Scientist: The target is a peptidyl-prolyl cis-trans isomerase from Myxococcota, possibly just one domain of it, and the binder is a 79-residue minibinder.

Target sequence: MKVSAGHFVRIDCELRVSGGEIIESSSKTGPVEYKHGAGQILDALEARLVSMSVGDEKKGIIPAAEAFGAASAQPAMTIPRASFPSDAKLEVGGRFEAKSPQGAPLVLNVVSVDADTVTAKAVHPLADKDLEFRVKVLAIRPPPPPVPKSPTEELELTELTDAD

Starting binder: NSFSEREYREMRERFRRLFEKFGFDGFEEFFRDLRRALESGSPRVFREFLLRKEFRYPNPEFIHEMLRILVDFFEIRPQ

The predicted pose of the binder on its target:
């Protein structure tokens, strides 16, 4: 059996920023289990697992363009204007810092300013980063039976499973 | 300085609802990790927390809402 969409897959995974921080390590957190094709791990890593069999191992580099992409592509959020300092100059391209009392920072880049709200993008930590990975497929389980698309089909499927 | 226990309870409830919305497992570990990262007082430890969660929850809407919650509790000031 080879990894394909709908399979439940268990992997040993080591993932890091190239030349930098560890993102995921199965030696520390245990194996990762996911449903293939359901967006439960990075798409670029899923793509590299396609057609692997139990016991197969692969390592490589995921380029930033395939990983989390460019910082400029990050989604924006709306923030009440009152959340910004009353004396702040709110203009497109402005930079602000959101900080916890303990000093944890998030950088905000202003995209637009309306009467009551500011639209800004948070800087994404993995934007523009190549990733190094090593994975080993530990188990592959087939998908469950199809779920019916209508109430009638759902009722018939339920009666079959309950009939033991 | 640190968030009050009330602020942590409010933050926890926001993240609990977020996990329910997306149907993700692992809320207790996630919030424990978040609190440890915040309490460390280290921007580097917090950045590493964000990196790990972006991998484990690679849904753009989830990450967007996670950051939204953090911004709601953080204080905004000019850089």
């Amino acid at each position: 059996m080879k990894v394909s969409a709908g399979h439940f897959v268990r992997i040993d995974c080591e993932l890091r920023v190239s030349g930098g921080e560890i993102i995921e390590s199965s030696s520390k957190t245990g194996p990762v289990e996911y449903k293939h094709g359901a967006g439960q791990i990075l798409d670029a890593l899923e793509a590299r697992l396609v057609s692997m069999s139990v016991g197969d191992e692969k390592k490589g580099i995921i380029p930033a363009a395939e990983a989390f992409g460019a910082a400029s592509a990050q989604p924006a959020m709306t923030i009440p204007r009152a959340s910004f300092p009353s004396d702040a100059k709110l203009e497109v391209g402005g930079r602000f810092e959101a900080k916890s009392p303990q000093g944890a920072p998030l950088v905000l880049n202003v995209v637009s300013v309306d009467a009551d709200t500011v639209t800004a993008k948070a800087v994404h930590p993995l934007a523009d980063k190549d990733l190094e990975f090593r994975v080993k497929v530990l188990a592959i389980r087939p998908p469950p039976p199809p779920v019916p698309k209508s109430p009638t089909e759902e009722l018939e499927l339920t009666e079959l499973t309950d009939a033991d | 300085n640190s968030f009050s226990e009330r602020e942590y309870r409010e933050m926890r409830e926001r993240f609990r609802r977020l996990f329910e919305k997306f149907g993700f497992d692992g809320f207790e570990e996630f919030f424990r990790d978040l609190r440890r990262a915040l309490e460390s007082g280290s921007p580097r430890v917090f950045r590493e927390f964000l990196l790990r969660k972006e991998f484990r929850y690679p849904n753009p809407e989830f990450i967007h809402e996670m950051l939204r919650i953090l911004v709601d509790f953080f204080e905004i000031r000019p850089q």

Where does the binder sit?

Colleague: Its third helix meets a largely hydrophobic target patch around L15, I23, F68 and P125. Its fourth helix and terminal strand cover target M77, I79, A98 and L106, with the strand pairing alongside E97 and K99. All structures and changes in binding here are computational predictions, not observations.

Scientist: In the binder's third and fourth helices, F46 rests on target A104, P105 and L106, and L70 on L106. What do F46S and L70F do?

Colleague: The modelled interface deteriorates sharply, and no reliable pose emerges. Serine may strip away hydrophobic cover while phenylalanine crowds L106, but their effects can't be separated.

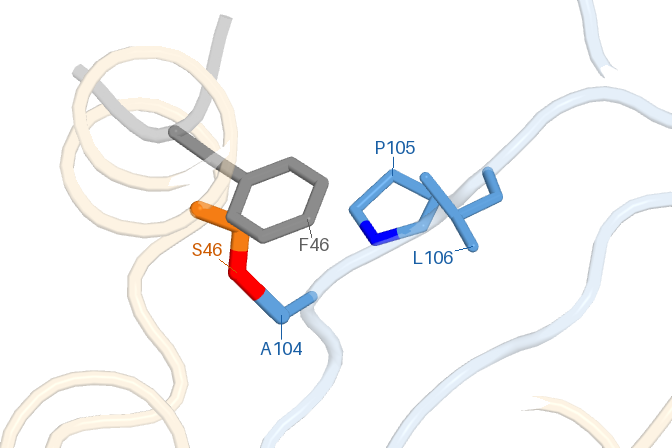
F46S beside target A104, P105 and L106, with the old side chain gray, the new one orange and target residues blue. In every panel, a dashed line is a polar contact in that particular model; the text goes by what most predictions agree on, which may be fewer bonds.

Scientist: What about S2N with F55V? Binder S2, in the opening loop, hydrogen-bonds to target Q102, and third-helix F55 touches target L15, I23, E24, L42 and L45.

Colleague: The calculation favors this variant, so it becomes the template for further substitutions. N2 keeps the hydrogen bond, V55 touches target L15, I23 and F68, and binder L67 gains target A122 and H124. The helices may settle differently, though neither substitution can claim the credit.

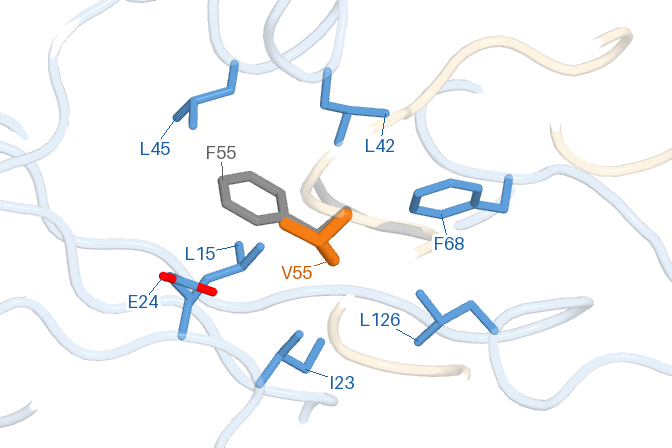
F55V among target L15, I23, L42, L45 and F68.

Scientist: And N1Y, E54D and I76F? Binder N1 touches target P101, third-helix E54 hydrogen-bonds to target H124, and strand residue I76 nestles among target I79, F84, F96, A98 and L108.

Colleague: They are strongly disfavored by the calculation. Y1 keeps P101, but D54 has no lasting contact, and F76 trades F96 for S83. Aspartate may be too short for its partner, and the ring may fit poorly.

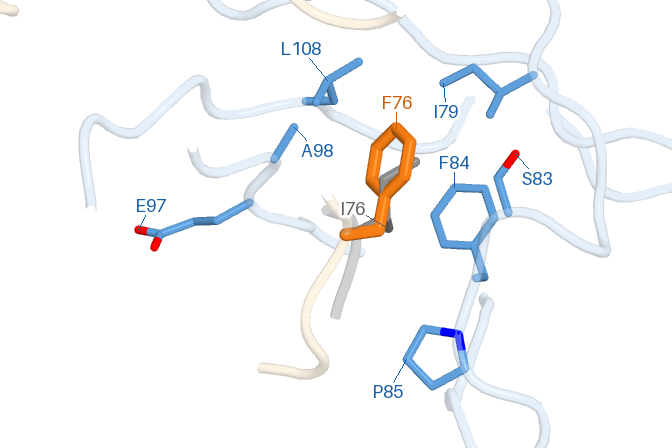
I76F near target I79, S83, F84, A98 and L108.

Scientist: Suppose F46G alone removes the binder's ring from target A104, P105 and L106.

Colleague: The modelled interface deteriorates greatly. Glycine only grazes A104, and binder Y8 loses its hydrogen bond to target Q102. The ring probably anchors this region, and glycine may also loosen the helix.

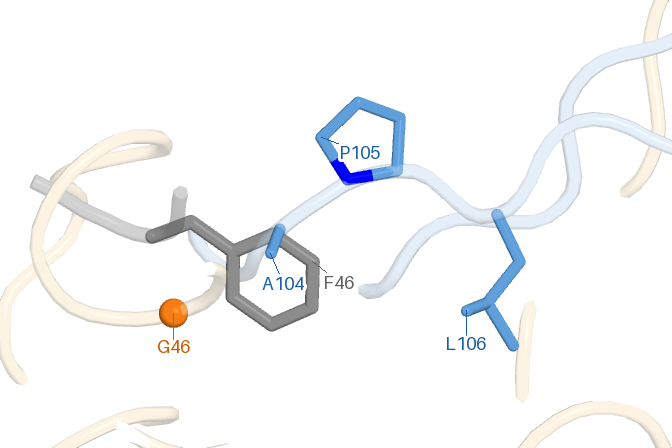
F46G opposite target A104, P105 and L106.

Scientist: Binder R47, in the third helix, forms a salt bridge with target E21, while fourth-helix V71 meets target M77, I79 and L108. How do R47T and V71Y fare?

Colleague: The calculation heavily disfavors them and finds no dependable pose. Threonine cannot form that salt bridge, and tyrosine may overfill the space valine occupies.

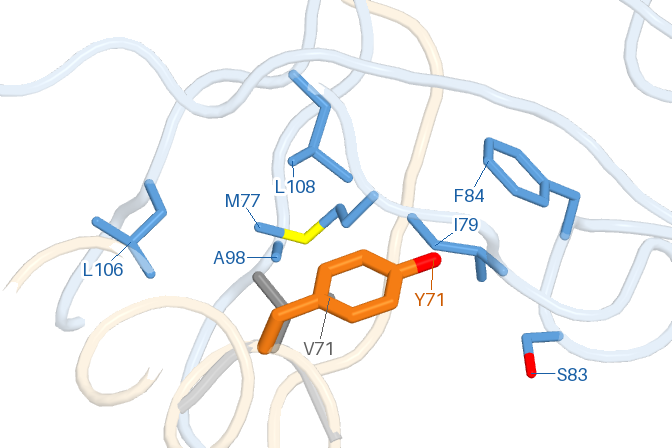
V71Y near target M77, I79 and L108, with the variant laid onto the template's pose.

Scientist: Binder F74, just before the strand, lies against target A98, K99, S100, A104 and L106, near I76 in its hydrophobic pocket. What follows from F74D and I76L?

Colleague: The modelled interface deteriorates severely, leaving the pose uncertain. A carboxylate on this largely nonpolar surface is a plausible cause, though leucine's different branching could contribute.

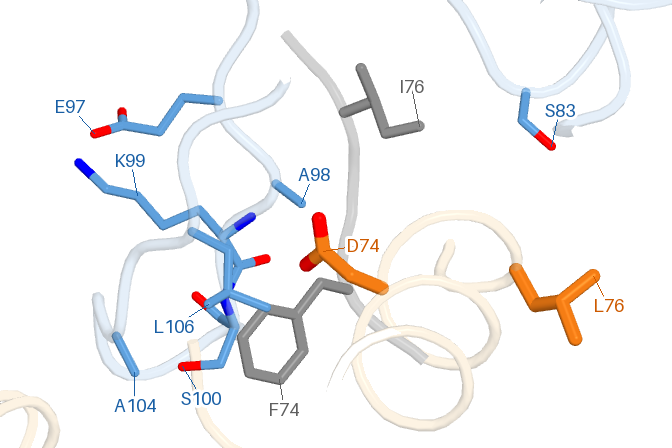
F74D and I76L near target A98, K99, S100 and L106, with the variant overlaid on the template's pose.

Scientist: How about N2V and R47N, replacing the binder's partners for target Q102 and E21?

Colleague: This pair is strongly disfavored by the calculation. The binder shifts: V2 touches target P101 and Q102 without hydrogen bonding, and N47 moves to target H124. Binder R44 gains a salt bridge with target E24, which apparently cannot make up for the lost polar links.

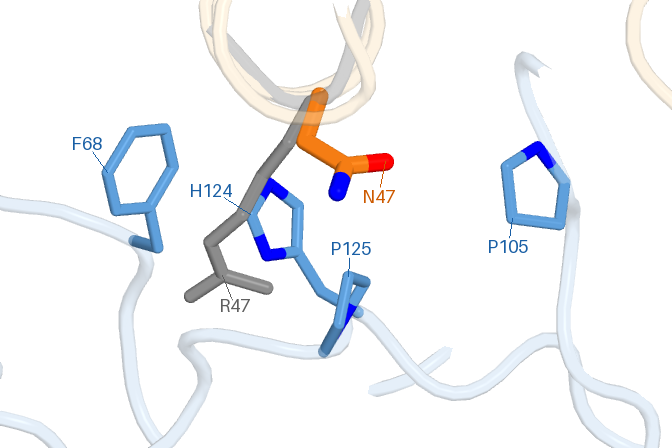
R47N near target H124 and P125, with the old binder laid onto the new pose.

Scientist: Take L51V, V55I and R68A. In the binder's third helix, L51 touches target E21, P125 and L126, and V55 touches L15, I23 and F68. Fourth-helix R68 hydrogen-bonds to target T78's backbone.

Colleague: The modelled interface deteriorates. I55 keeps the same partners, but V51 gives up E21 and P125 while gaining I23, and A68 loses the hydrogen bond. Shorter reach at 51 or 68 may be responsible.

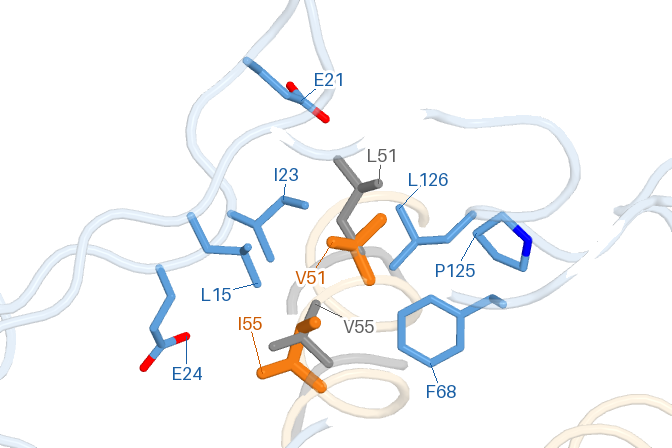
V55I and L51V around target L15, I23, P125 and L126.

Scientist: What does E54S do alone? The binder's glutamate rests on target F68, H124 and P125 and hydrogen-bonds to H124.

Colleague: The modelled interface improves, and this variant becomes the template. Serine keeps F68 and the hydrogen bond. Since contacts shrink, the gain may come from removing a charge from mostly nonpolar surroundings.

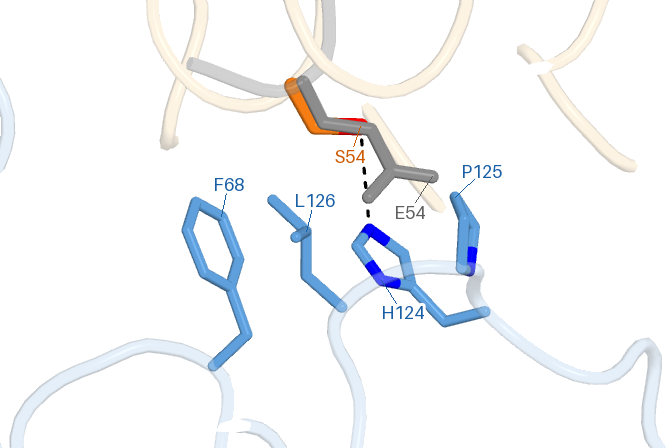
E54S beside target F68, H124 and P125.

Scientist: Consider N1S, L51Y and P58G. Binder N1 touches target P101, L51 sits among target E21, I23, P125 and L126, and loop residue P58 leans on target I41 and L42.

Colleague: The calculation disfavors the combination. Y51 keeps its neighbors and adds a hydrogen bond to E21, while S1 and G58 scarcely reach the target. Lost packing or tyrosine's bulk could outweigh the new bond.

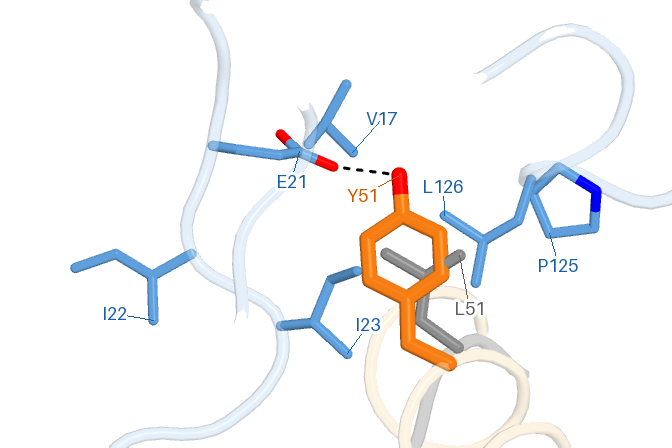
L51Y among target E21, I23, P125 and L126.

Scientist: And Y8H, F74M and Q79I? Binder Y8, in the first helix, hydrogen-bonds to target Q102, F74 covers target A98, A104 and L106, and terminal Q79 hydrogen-bonds to target R95.

Colleague: Here the modelled interface deteriorates. H8 makes no steady contact and M74 loses A104. I79 on the binder pairs backbones with R95 and gains target E97 and V107, seemingly too little to offset those losses.

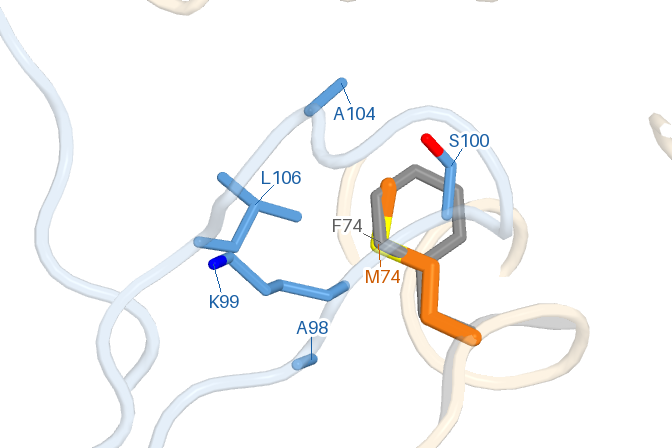
F74M against target A98, K99, S100, A104 and L106.

Scientist: What about S54M, V55F and L67F? Binder S54 contacts target F68 and H124, V55 meets target L15, I23 and F68, and fourth-helix L67 touches target L106 and A122.

Colleague: The calculation favors them, and all three enter the template. M54 spreads over target F68, H124, P125 and L126. F55 reaches target V32, I41, L42 and L45 and bonds to L42's backbone, while F67 keeps leucine's partners. Fuller hydrophobic packing is the likely reason. Phenylalanine returns to 55 with new neighbors, so its value may depend on them.

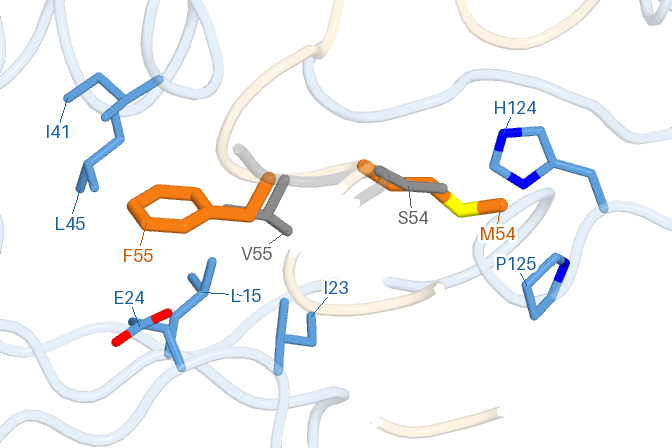
V55F and S54M near target L15, I23, I41, L45, H124 and P125.

Scientist: Binder P43, early in the third helix, touches target P105, and L51 still sits between target I23 and P125. What happens with P43E and L51Y?

Colleague: The variant is disfavored by the calculation. E43 keeps P105 and Y51 again hydrogen-bonds to target E21, but binder F55 loses target V32. Both variants with Y51 lose ground, hinting that leucine fits better, though neither isolates it.

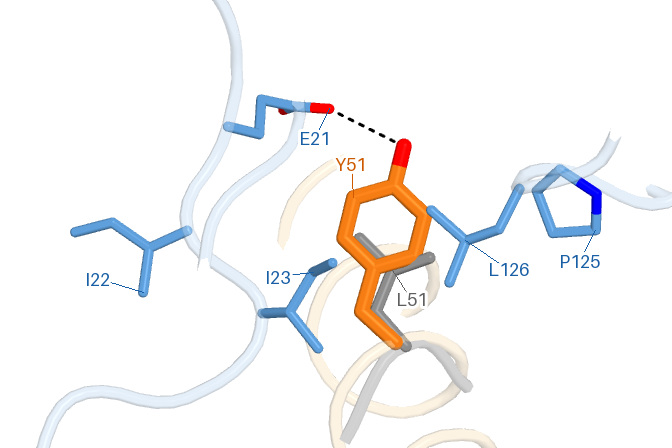
L51Y beside target E21, I23, P125 and L126.

Scientist: And N1S, N2S and P58G? Binder N1 and N2 contact target P101 and Q102, and P58 rests on target G39, I41 and L42.

Colleague: The modelled interface is essentially unchanged, and the template stays. S2 keeps the Q102 hydrogen bond, S1 and G58 only brush the target, and binder E39 gains a bond to Q102. These positions seem tolerant, which casts more suspicion on L51Y in the earlier variant containing N1S and P58G.

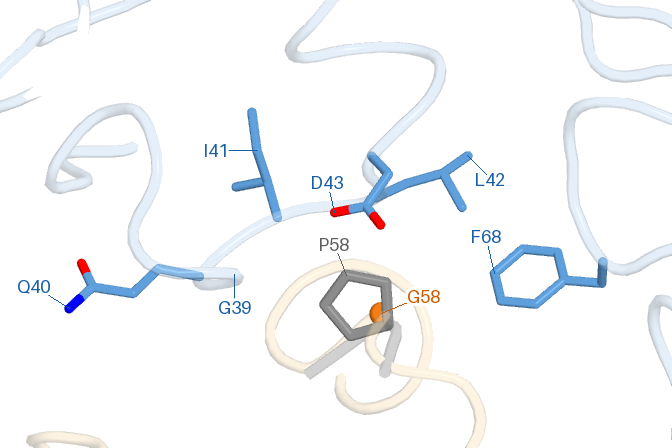
P58G near target G39, I41 and L42.

Scientist: What about P58R, H64D and R68H? Besides P58 on that target loop, the binder's fourth helix has H64 on target P75 and M77, and R68 on M77 and T78.

Colleague: The modelled interface deteriorates substantially. R58 forms a salt bridge with target D43 but leaves G39 and I41, D64 loses M77, and H68 keeps its contacts. Charges next to hydrophobic packing may cost more than the bridge returns.

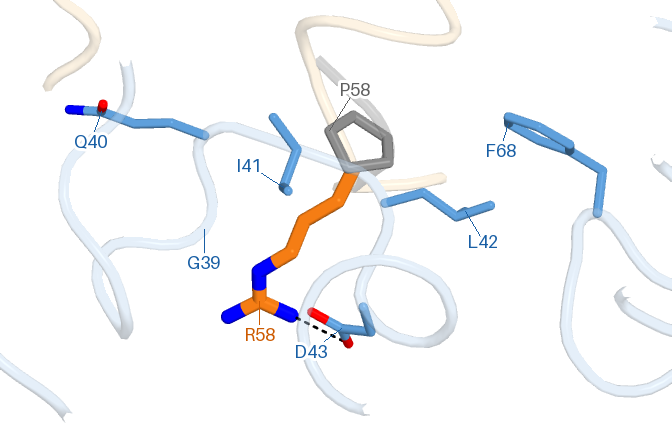
P58R near target I41, L42 and D43.

Scientist: What does F74L do alone, where the binder's ring spans target A98, K99, S100, A104 and L106?

Colleague: The calculation disfavors it. Leucine loses A104 and L106, and binder Y8 and F46 slip from target Q102 and P105. Hydrophobicity alone seems insufficient, and the ring's breadth probably matters.

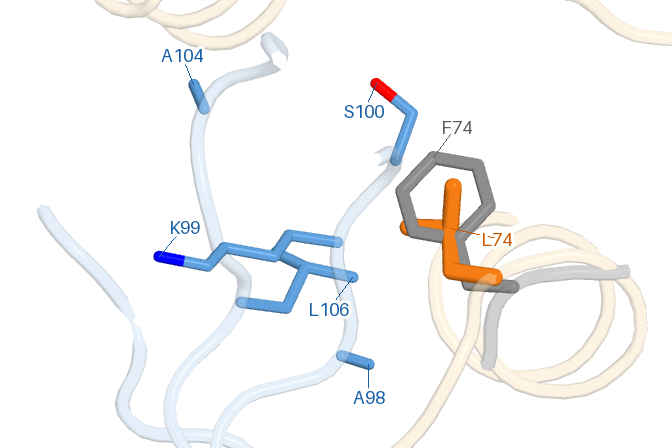
F74L facing target A98, K99, S100, A104 and L106.

Scientist: Which design comes out best overall?

Colleague: The template carrying S2N, E54M and L67F, with F55 restored. Its interface is confidently predicted, and the calculation strongly favors it over the start.

Final binder: NNFSEREYREMRERFRRLFEKFGFDGFEEFFRDLRRALESGSPRVFREFLLRKMFRYPNPEFIHEMFRILVDFFEIRPQ

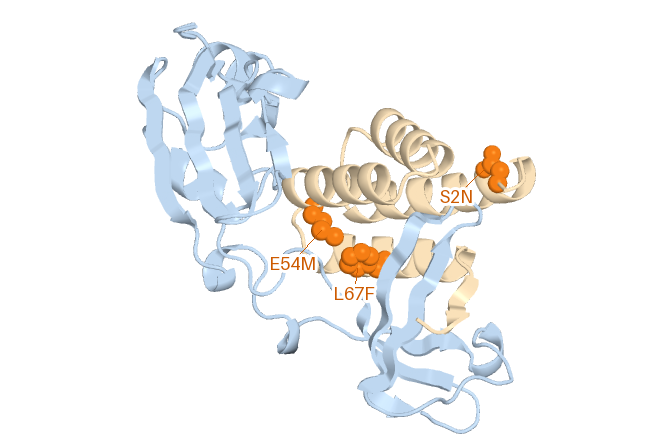
The whole final complex, with the target pale blue, the binder pale orange and side chains that differ from the start as orange spheres.

Scientist: So what does this target want from a binder?

Colleague: The predictions favor phenylalanine at binder 46 and 74, around target A104, and an uncharged residue at 54, beside target F68 and H124. Single substitutions support those choices. Combined ones suggest M54, F55 and F67 together, compact aliphatic residues at 51, 71 and 76, R47 for target E21, and Y8 for target Q102. Positions 1, 2 and 58 appear to tolerate small residues. Avoid shrinking the aromatic anchors, and be wary of rings at 51, 71 or 76 and of charges on the hydrophobic patches, even when they bring a new polar contact.